Engineer: The target is the RNA polymerase sigma-70 region 4 domain-containing protein from Tsukamurella.

Target sequence: MGRRTRTTDAWLRATLPPELYRVLQLRVTQGRTVDETAALLRTTPQAVRLQQHRALERIRCGLARSDAEAG

Starting nanobody, numbered sequentially: QVQLVETGGGLVQPGGSLRLSCTASGFLSRYDVINWVRQAPGKGLEWLSGINLNGGRKSYADSVKGRFTISRDNAKNTLYLQMNSLQPDDTAVYFCARGPNLPGFQLRDLYDYWGQGTQVTVSS

Backbone model:
């Protein structure tokens, strides 16, 4: 079974601003390239890469918060 | 700024072994996974193995399970991929890549830092 779950998606929606969540949905869930994602979002490939990085940083912060709450 | 550097690639005969190294400079989050991925000529990226920087949990793709072993030297910020029983189909550029430890995303482009890659060639 794949490692993607509905619980993971719900957590992402709660953790990320909508615009960053949308970038991850296109890039990861839908498998779009950076160029395809930029076209769909009417922006540049550079902006998509930056938004992806920001999303990943937010995920790291959210994981730190979840870990502290579990402990 | 994080940098990842792969070393240890080379030419080996079928059945041979290699150990790849991935050395990180800069800050690594304990909420990251460091992954080994490869790209064979004309093919897409194939995820091989990952190690969770929080707790050290290891995972492997079925295609390499039993032949490849990931390990970490925390003191040196270095990860290793021990590759045994290499066959021509293992010929590829091997990369290490960093991304957050989030289930369901390990096999996708959830990496924000990559190494330059190291070539492994298995030739009869």
């Amino acid at each position: 079974m794949g490692r993607r779950t509905r619980t993971t998606d719900a957590w992402l929606r709660a953790t990320l601003p909508p615009e960053l969540y949308r970038v991850l949905q296109l890039r990861v869930t839908q498998g779009r390239t950076v160029d395809e994602t930029a076209a769909l979002l009417r922006t540049t490939p550079q902006a998509v890469r930056l938004q992806q990085h920001r999303a990943l940083e937010r995920i790291r912060c959210g994981l730190a918060r979840s870990d502290a709450e579990a402990g | 700024q994080v940098q990842l550097v792969e070393t240890g690639g080379g030419l080996v005969q079928p059945g041979g072994s290699l150990r790849l190294s991935c050395t990180a400079s800069g800050f690594l989050s304990r909420y990251d996974v460091i992954n080994w991925v490869r790209q064979a000529p004309g093919k897409g990226l194939e995820w091989l193995s990952g190690i969770n920087l929080n707790g050290g949990r290891k995972s492997y793709a079925d295609s390499v399970k039993g032949r490849f072993t990931i390990s970490r030297d925390n003191a040196k910020n270095t990860l290793y991929l021990q590759m045994n029983s290499l066959q021509p189909d293992d010929t590829a550029v091997y990369f290490c890549a960093r991304g957050p430890n989030l289930p369901g995303f390990q096999l996708r482009d959830l990496y924000d830092y990559w190494g330059q890659g190291t070539q492994v060639t298995v030739s009869s």

Analyst: All structures and outcomes here come from computation, not from experimental measurement.

Engineer: What happens with glutamine in place of Asn101, in the binder's CDR3?

Analyst: Predicted affinity is essentially unchanged, so the starting design remains the running best. Either amide only grazes the target's Leu63. The binder's Leu102 loses its contact with target Ile59, at no evident cost.

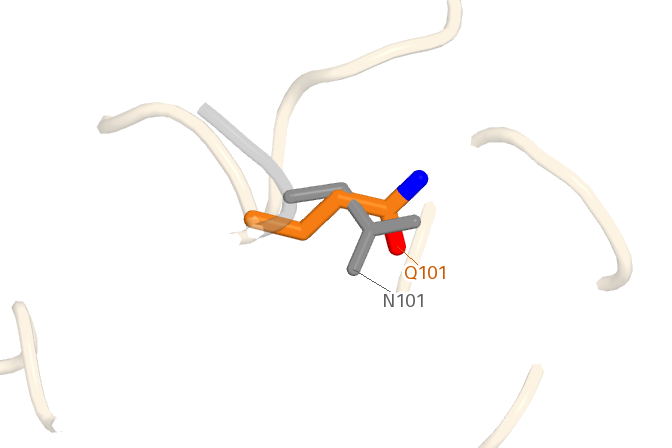
Glutamine in place of Asn101, with the old side chain gray and the new one orange; target residues, blue in close-ups, are too distant to appear here. The close-ups each come from a single predicted structure, whose polar contacts are dashed; the discussion ignores those that don't recur across predictions.

Engineer: And lysine in place of Arg30 in CDR1, with valine in place of Pro100 in CDR3?

Analyst: This candidate is predicted to bind far better and becomes the running best. Arg30 forms a salt bridge with target Asp67, which lysine hardly reaches in this model. Valine keeps proline's packing against target Leu56 and Arg60, but not Ile59. The binder's Asp32 and Leu102 also lose some packing. These losses don't explain the gain, and neither swap can be credited alone.

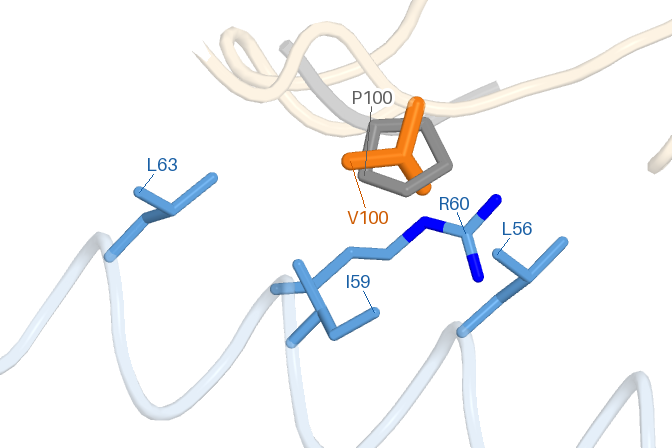
Valine in place of Pro100, with target Leu56, Ile59, Arg60 and Leu63.

Engineer: What about isoleucine in place of Leu102 and aspartate in place of Leu107, both in CDR3?

Analyst: The modelled interaction gets weaker, so neither is kept. Isoleucine stays against target Trp11 but trades Leu12 for Ile59. Leu107 rests on target Leu24, whereas aspartate merely brushes Val28. Bringing a charge to this hydrophobic patch may be the cost, though the two effects can't be separated.

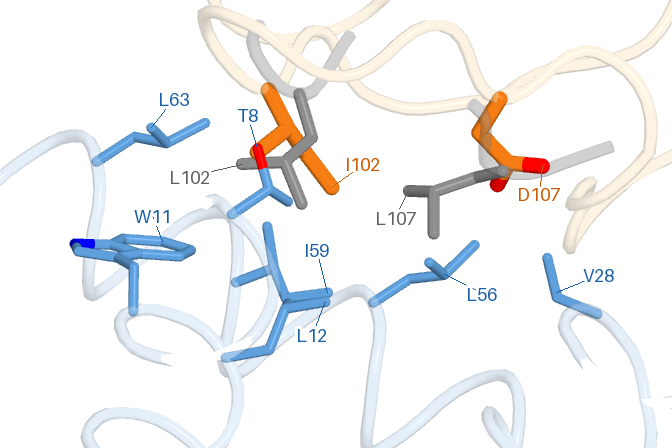
Isoleucine in place of Leu102 and aspartate in place of Leu107, with target residues including Trp11, Leu12, Val28 and Ile59.

Engineer: How does tryptophan in place of Asp32 fare in CDR1?

Analyst: Predicted affinity is lower, and Asp32 stays. Its salt bridge with target Arg60 gives way to ring packing against Leu56, Glu57 and Arg60. Meanwhile the binder's Val100 shifts from target Leu56 and Arg60 to Ile59. The added bulk apparently can't make up for the lost charge pair.

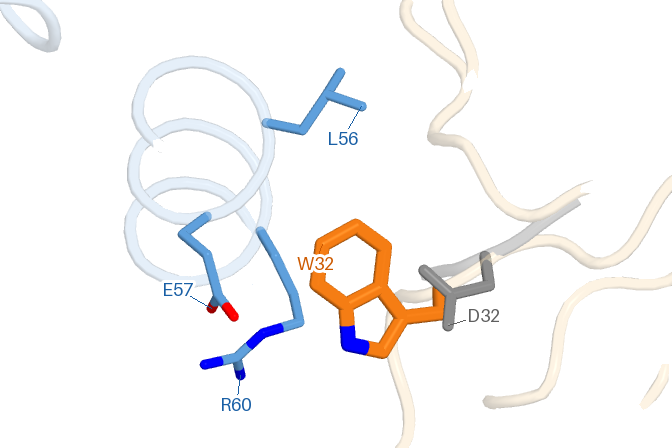
Tryptophan in place of Asp32, with target Leu56, Glu57 and Arg60.

Engineer: Suppose CDR3 has lysine in place of Arg98 and phenylalanine in place of Asp112?

Analyst: That pair is predicted to be severely damaging and is dropped. In the running best, Arg98 forms a salt bridge with target Glu57, while Asp112 forms one with target Arg60 and hydrogen-bonds to His53. Disrupting this polar network is a plausible cause, but the candidate's placement is too uncertain to describe new contacts.

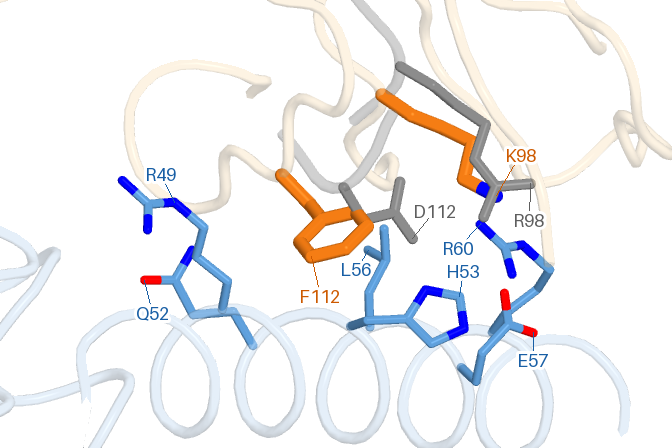
Lysine in place of Arg98 and phenylalanine in place of Asp112, with target residues including His53, Glu57 and Arg60.

Engineer: What does leucine in place of Phe105 do in CDR3?

Analyst: It is predicted to be tolerated, with no gain, so phenylalanine remains. The ring lies against target Thr8, Leu12 and Val28, while leucine only skims Thr8 and Leu12. That suggests the ring's full packing is dispensable.

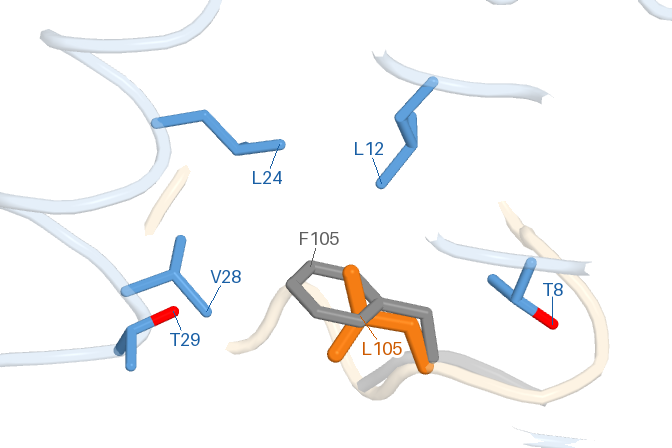
Leucine in place of Phe105, with target residues including Thr8, Leu12 and Val28.

Engineer: And tyrosine in place of Phe105?

Analyst: Predicted affinity stays about level, and the running best stands. Tyrosine preserves the ring's contacts and adds a hydrogen bond to target Thr29. That bond may only repay the cost of taking a polar group out of water.

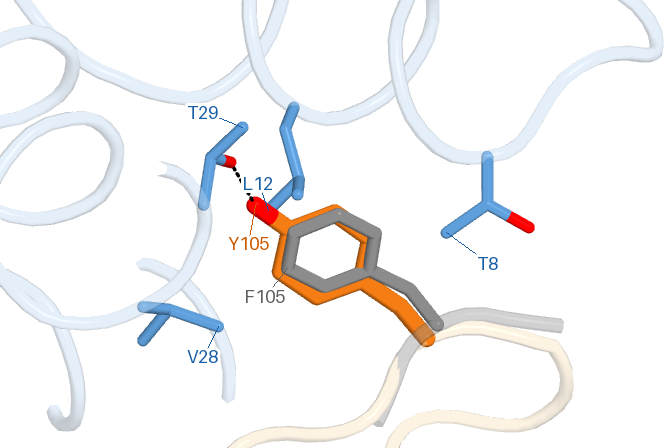
Tyrosine in place of Phe105, with target Thr8, Leu12, Val28 and Thr29.

Engineer: Back in CDR1, what about serine in place of Asp32?

Analyst: The candidate is predicted to bind worse and is set aside. The salt bridge to target Arg60 becomes a hydrogen bond, and new contacts with that arginine from the binder's Tyr31, Arg98 and Gly99 don't compensate. With both small serine and bulky tryptophan falling short, the negative charge is probably what matters.

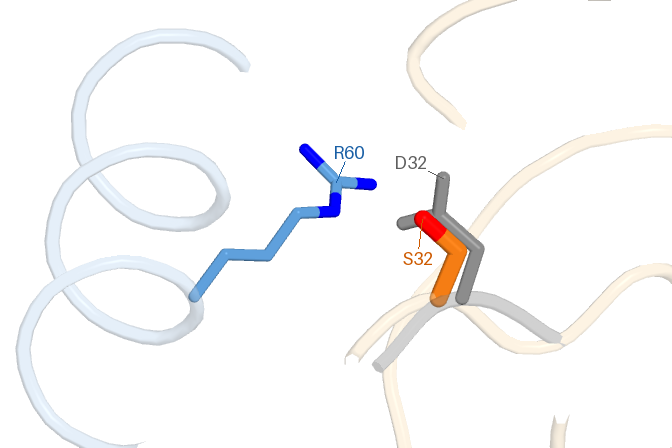
Serine in place of Asp32, with target Arg60.

Engineer: What comes of valine in place of Leu110, in CDR3?

Analyst: Predicted affinity is higher, making this the running best. Both side chains sit against target Gln52 and Leu56, but valine contacts Leu24 instead of Val28. The shorter, branched side chain may fit this largely hydrophobic surface more comfortably.

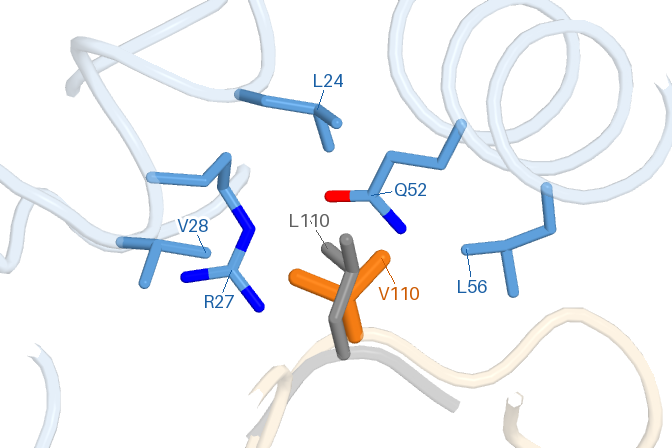
Valine in place of Leu110, with target Leu24, Arg27, Val28, Gln52 and Leu56.

Engineer: How about valine in place of Tyr31, in CDR1?

Analyst: The modelled interaction gets much weaker, so tyrosine stays. It lies along the target helix at Leu63, Ala64 and Asp67, and hydrogen-bonds to Asp67. Valine contacts Arg60 and Leu63, and presumably suffers from lacking both the ring's reach and its hydroxyl.

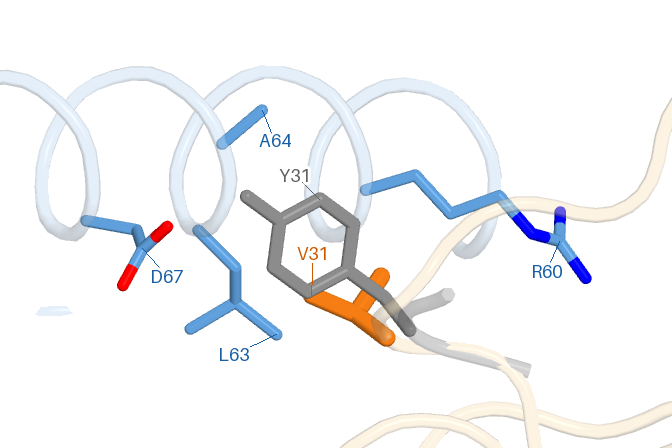
Valine in place of Tyr31, with target Arg60, Leu63, Ala64 and Asp67.

Engineer: And glutamate in place of Tyr31?

Analyst: Predicted affinity is far lower, and the swap is discarded. Glutamate retains only the packing on target Leu63 and brings a negative charge near Asp67, which likely repels it. Both replacements lose the Ala64 contact and the Asp67 hydrogen bond, suggesting that tyrosine's fit is quite specific.

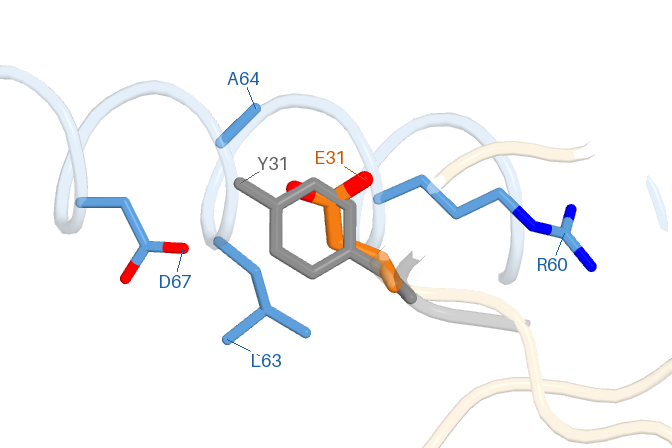
Glutamate in place of Tyr31, with target Arg60, Leu63, Ala64 and Asp67.

Engineer: What about glutamate in place of Gly99, in CDR3?

Analyst: It is predicted to be highly damaging, so glycine is retained. Glycine makes only glancing contact with target Leu56 and Arg60, and the glutamate candidate has no reliable modelled position. There may be no room for a side chain, or the loop may need glycine's backbone freedom.

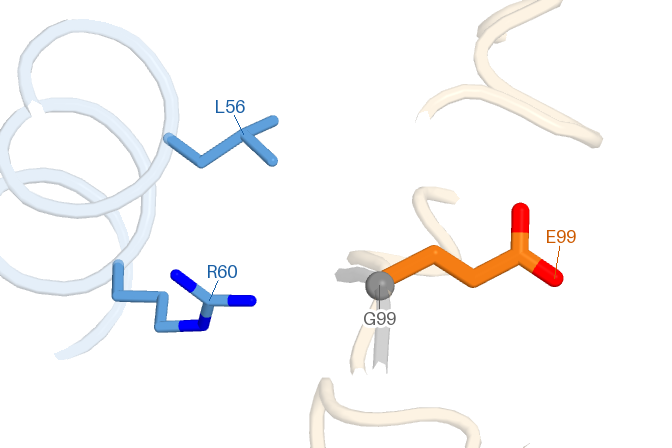
Glutamate in place of Gly99, with target Leu56 and Arg60.

Engineer: What if that loop takes lysine in place of Arg98 and proline in place of Gly104?

Analyst: This candidate is predicted to bind worse, and neither swap carries forward. Lysine loses the salt bridge to target Glu57 yet stays near the positive Arg60. Proline settles against target Thr8, which glycine only brushes, while the binder's Phe105 leaves target Val28. The lost bridge or a stiffer loop could be responsible.

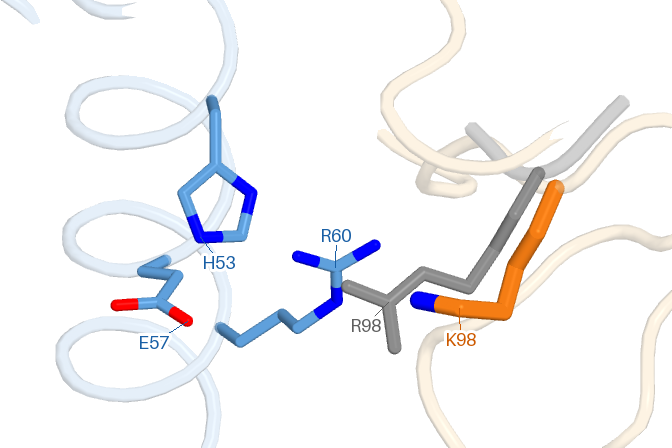
Lysine in place of Arg98, with target His53, Glu57 and Arg60.

Engineer: With Val110 now in the binder, how does tyrosine in place of Phe105 do?

Analyst: There is no appreciable change in predicted affinity, so Phe105 stays. Both rings contact target Thr8 and Val28, with tyrosine exchanging Arg4 for Leu12 and making no hydrogen bond to Thr29 this time. The position seems permissive among the side chains tried.

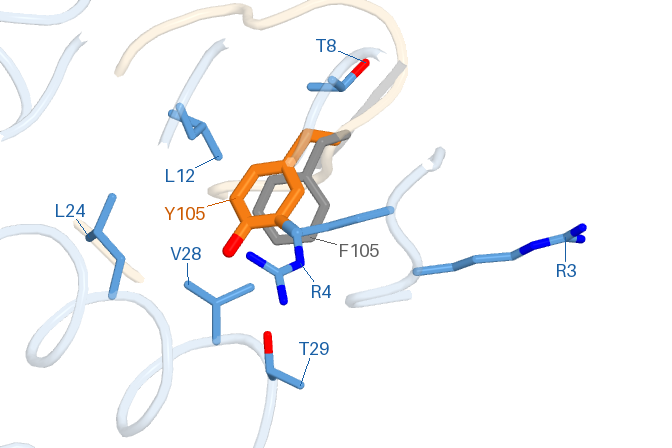
Tyrosine in place of Phe105, with target residues including Arg4, Thr8, Leu12 and Val28.

Engineer: And asparagine in place of Gln106, next along CDR3?

Analyst: The swap is predicted to be advantageous and joins the running best. Either residue scarcely meets target Val28, so the benefit may be indirect. The binder's Leu102 gains packing on target Ile59, and its Phe105 and Leu107 close onto target Leu24 as Val110 leaves it. The shorter amide perhaps helps the loop seat its hydrophobic residues.

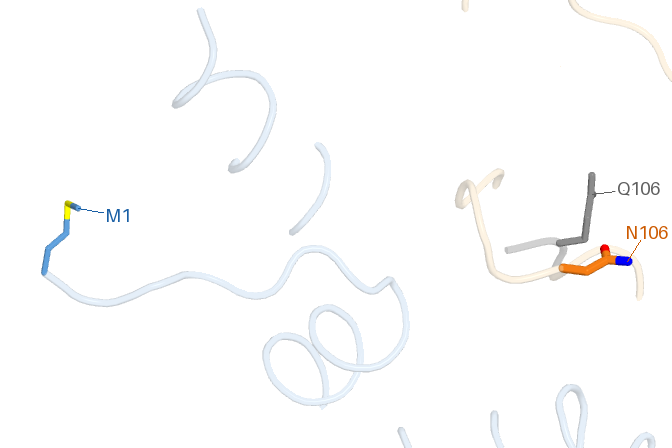
Asparagine in place of Gln106, with target Met1.

Engineer: What about leucine in place of Val110, restoring the original residue?

Analyst: The modelled interaction gets weaker, so valine is kept. Leucine holds on to target Gln52 and Leu56 and adds Arg27 and Val28. Elsewhere, the binder's Phe105 gains target Thr8, while Leu102 loses target Ile59. Broader contact doesn't help here, and both comparisons at this position suggest that the smaller side chain suits the loop better.

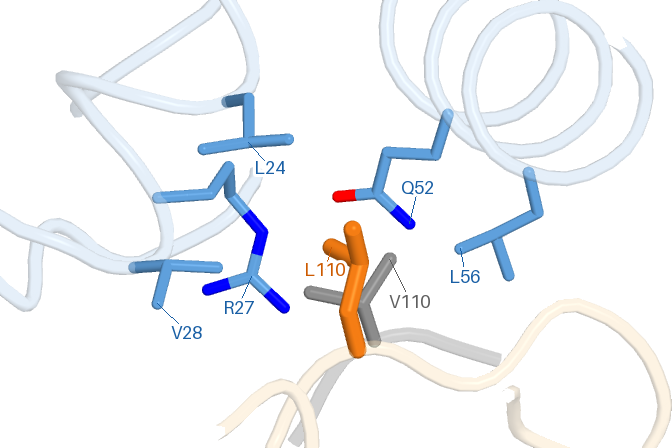
Leucine in place of Val110, with target Leu24, Arg27, Val28, Gln52 and Leu56.

Engineer: Which design is best overall?

Analyst: The one carrying Lys30, Val100, Asn106 and Val110. It is predicted to bind far better than the start, and its interface is modelled with confidence.

Final sequence: QVQLVETGGGLVQPGGSLRLSCTASGFLSKYDVINWVRQAPGKGLEWLSGINLNGGRKSYADSVKGRFTISRDNAKNTLYLQMNSLQPDDTAVYFCARGVNLPGFNLRDVYDYWGQGTQVTVSS

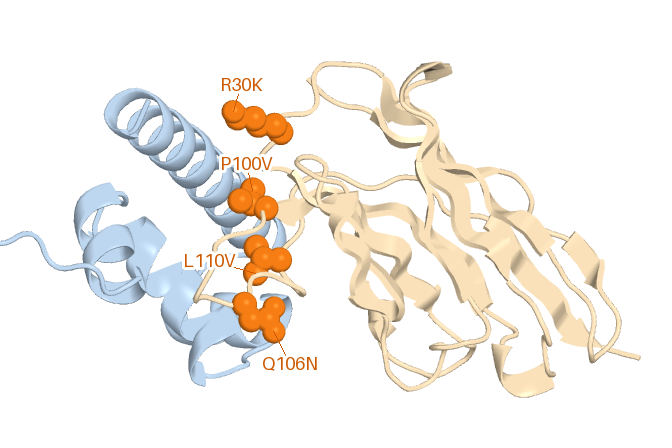
The whole final complex, with the target pale blue, the binder pale orange and side chains that differ from the start as orange spheres.

Engineer: So what does this target want from a binder?

Analyst: The predictions favor complementary charges along the target helix running through His53 and Asp67. The binder's Asp32 and Asp112 pair with target Arg60, Arg98 with target Glu57 and, in the final model, Lys30 with target Asp67. Tyrosine at binder position 31 supplies a ring and a hydrogen bond against the same helix.

They also favor hydrophobic CDR3 side chains at 100, 102, 105, 107 and 110, covering the target's Trp11, Leu12, Leu24, Val28, Leu56 and Ile59. Compact valine is preferred at 110, and asparagine at 106 seems to support the loop. Val100 is supported only jointly with Lys30, while 105 accepts leucine or tyrosine.

The predictions argue against replacing the binder's Tyr31 with valine or glutamate, removing the charge at 32, or putting glutamate at 99. Lysine at 98, aspartate at 107 and phenylalanine at 112 also look risky, though that evidence comes only from paired swaps.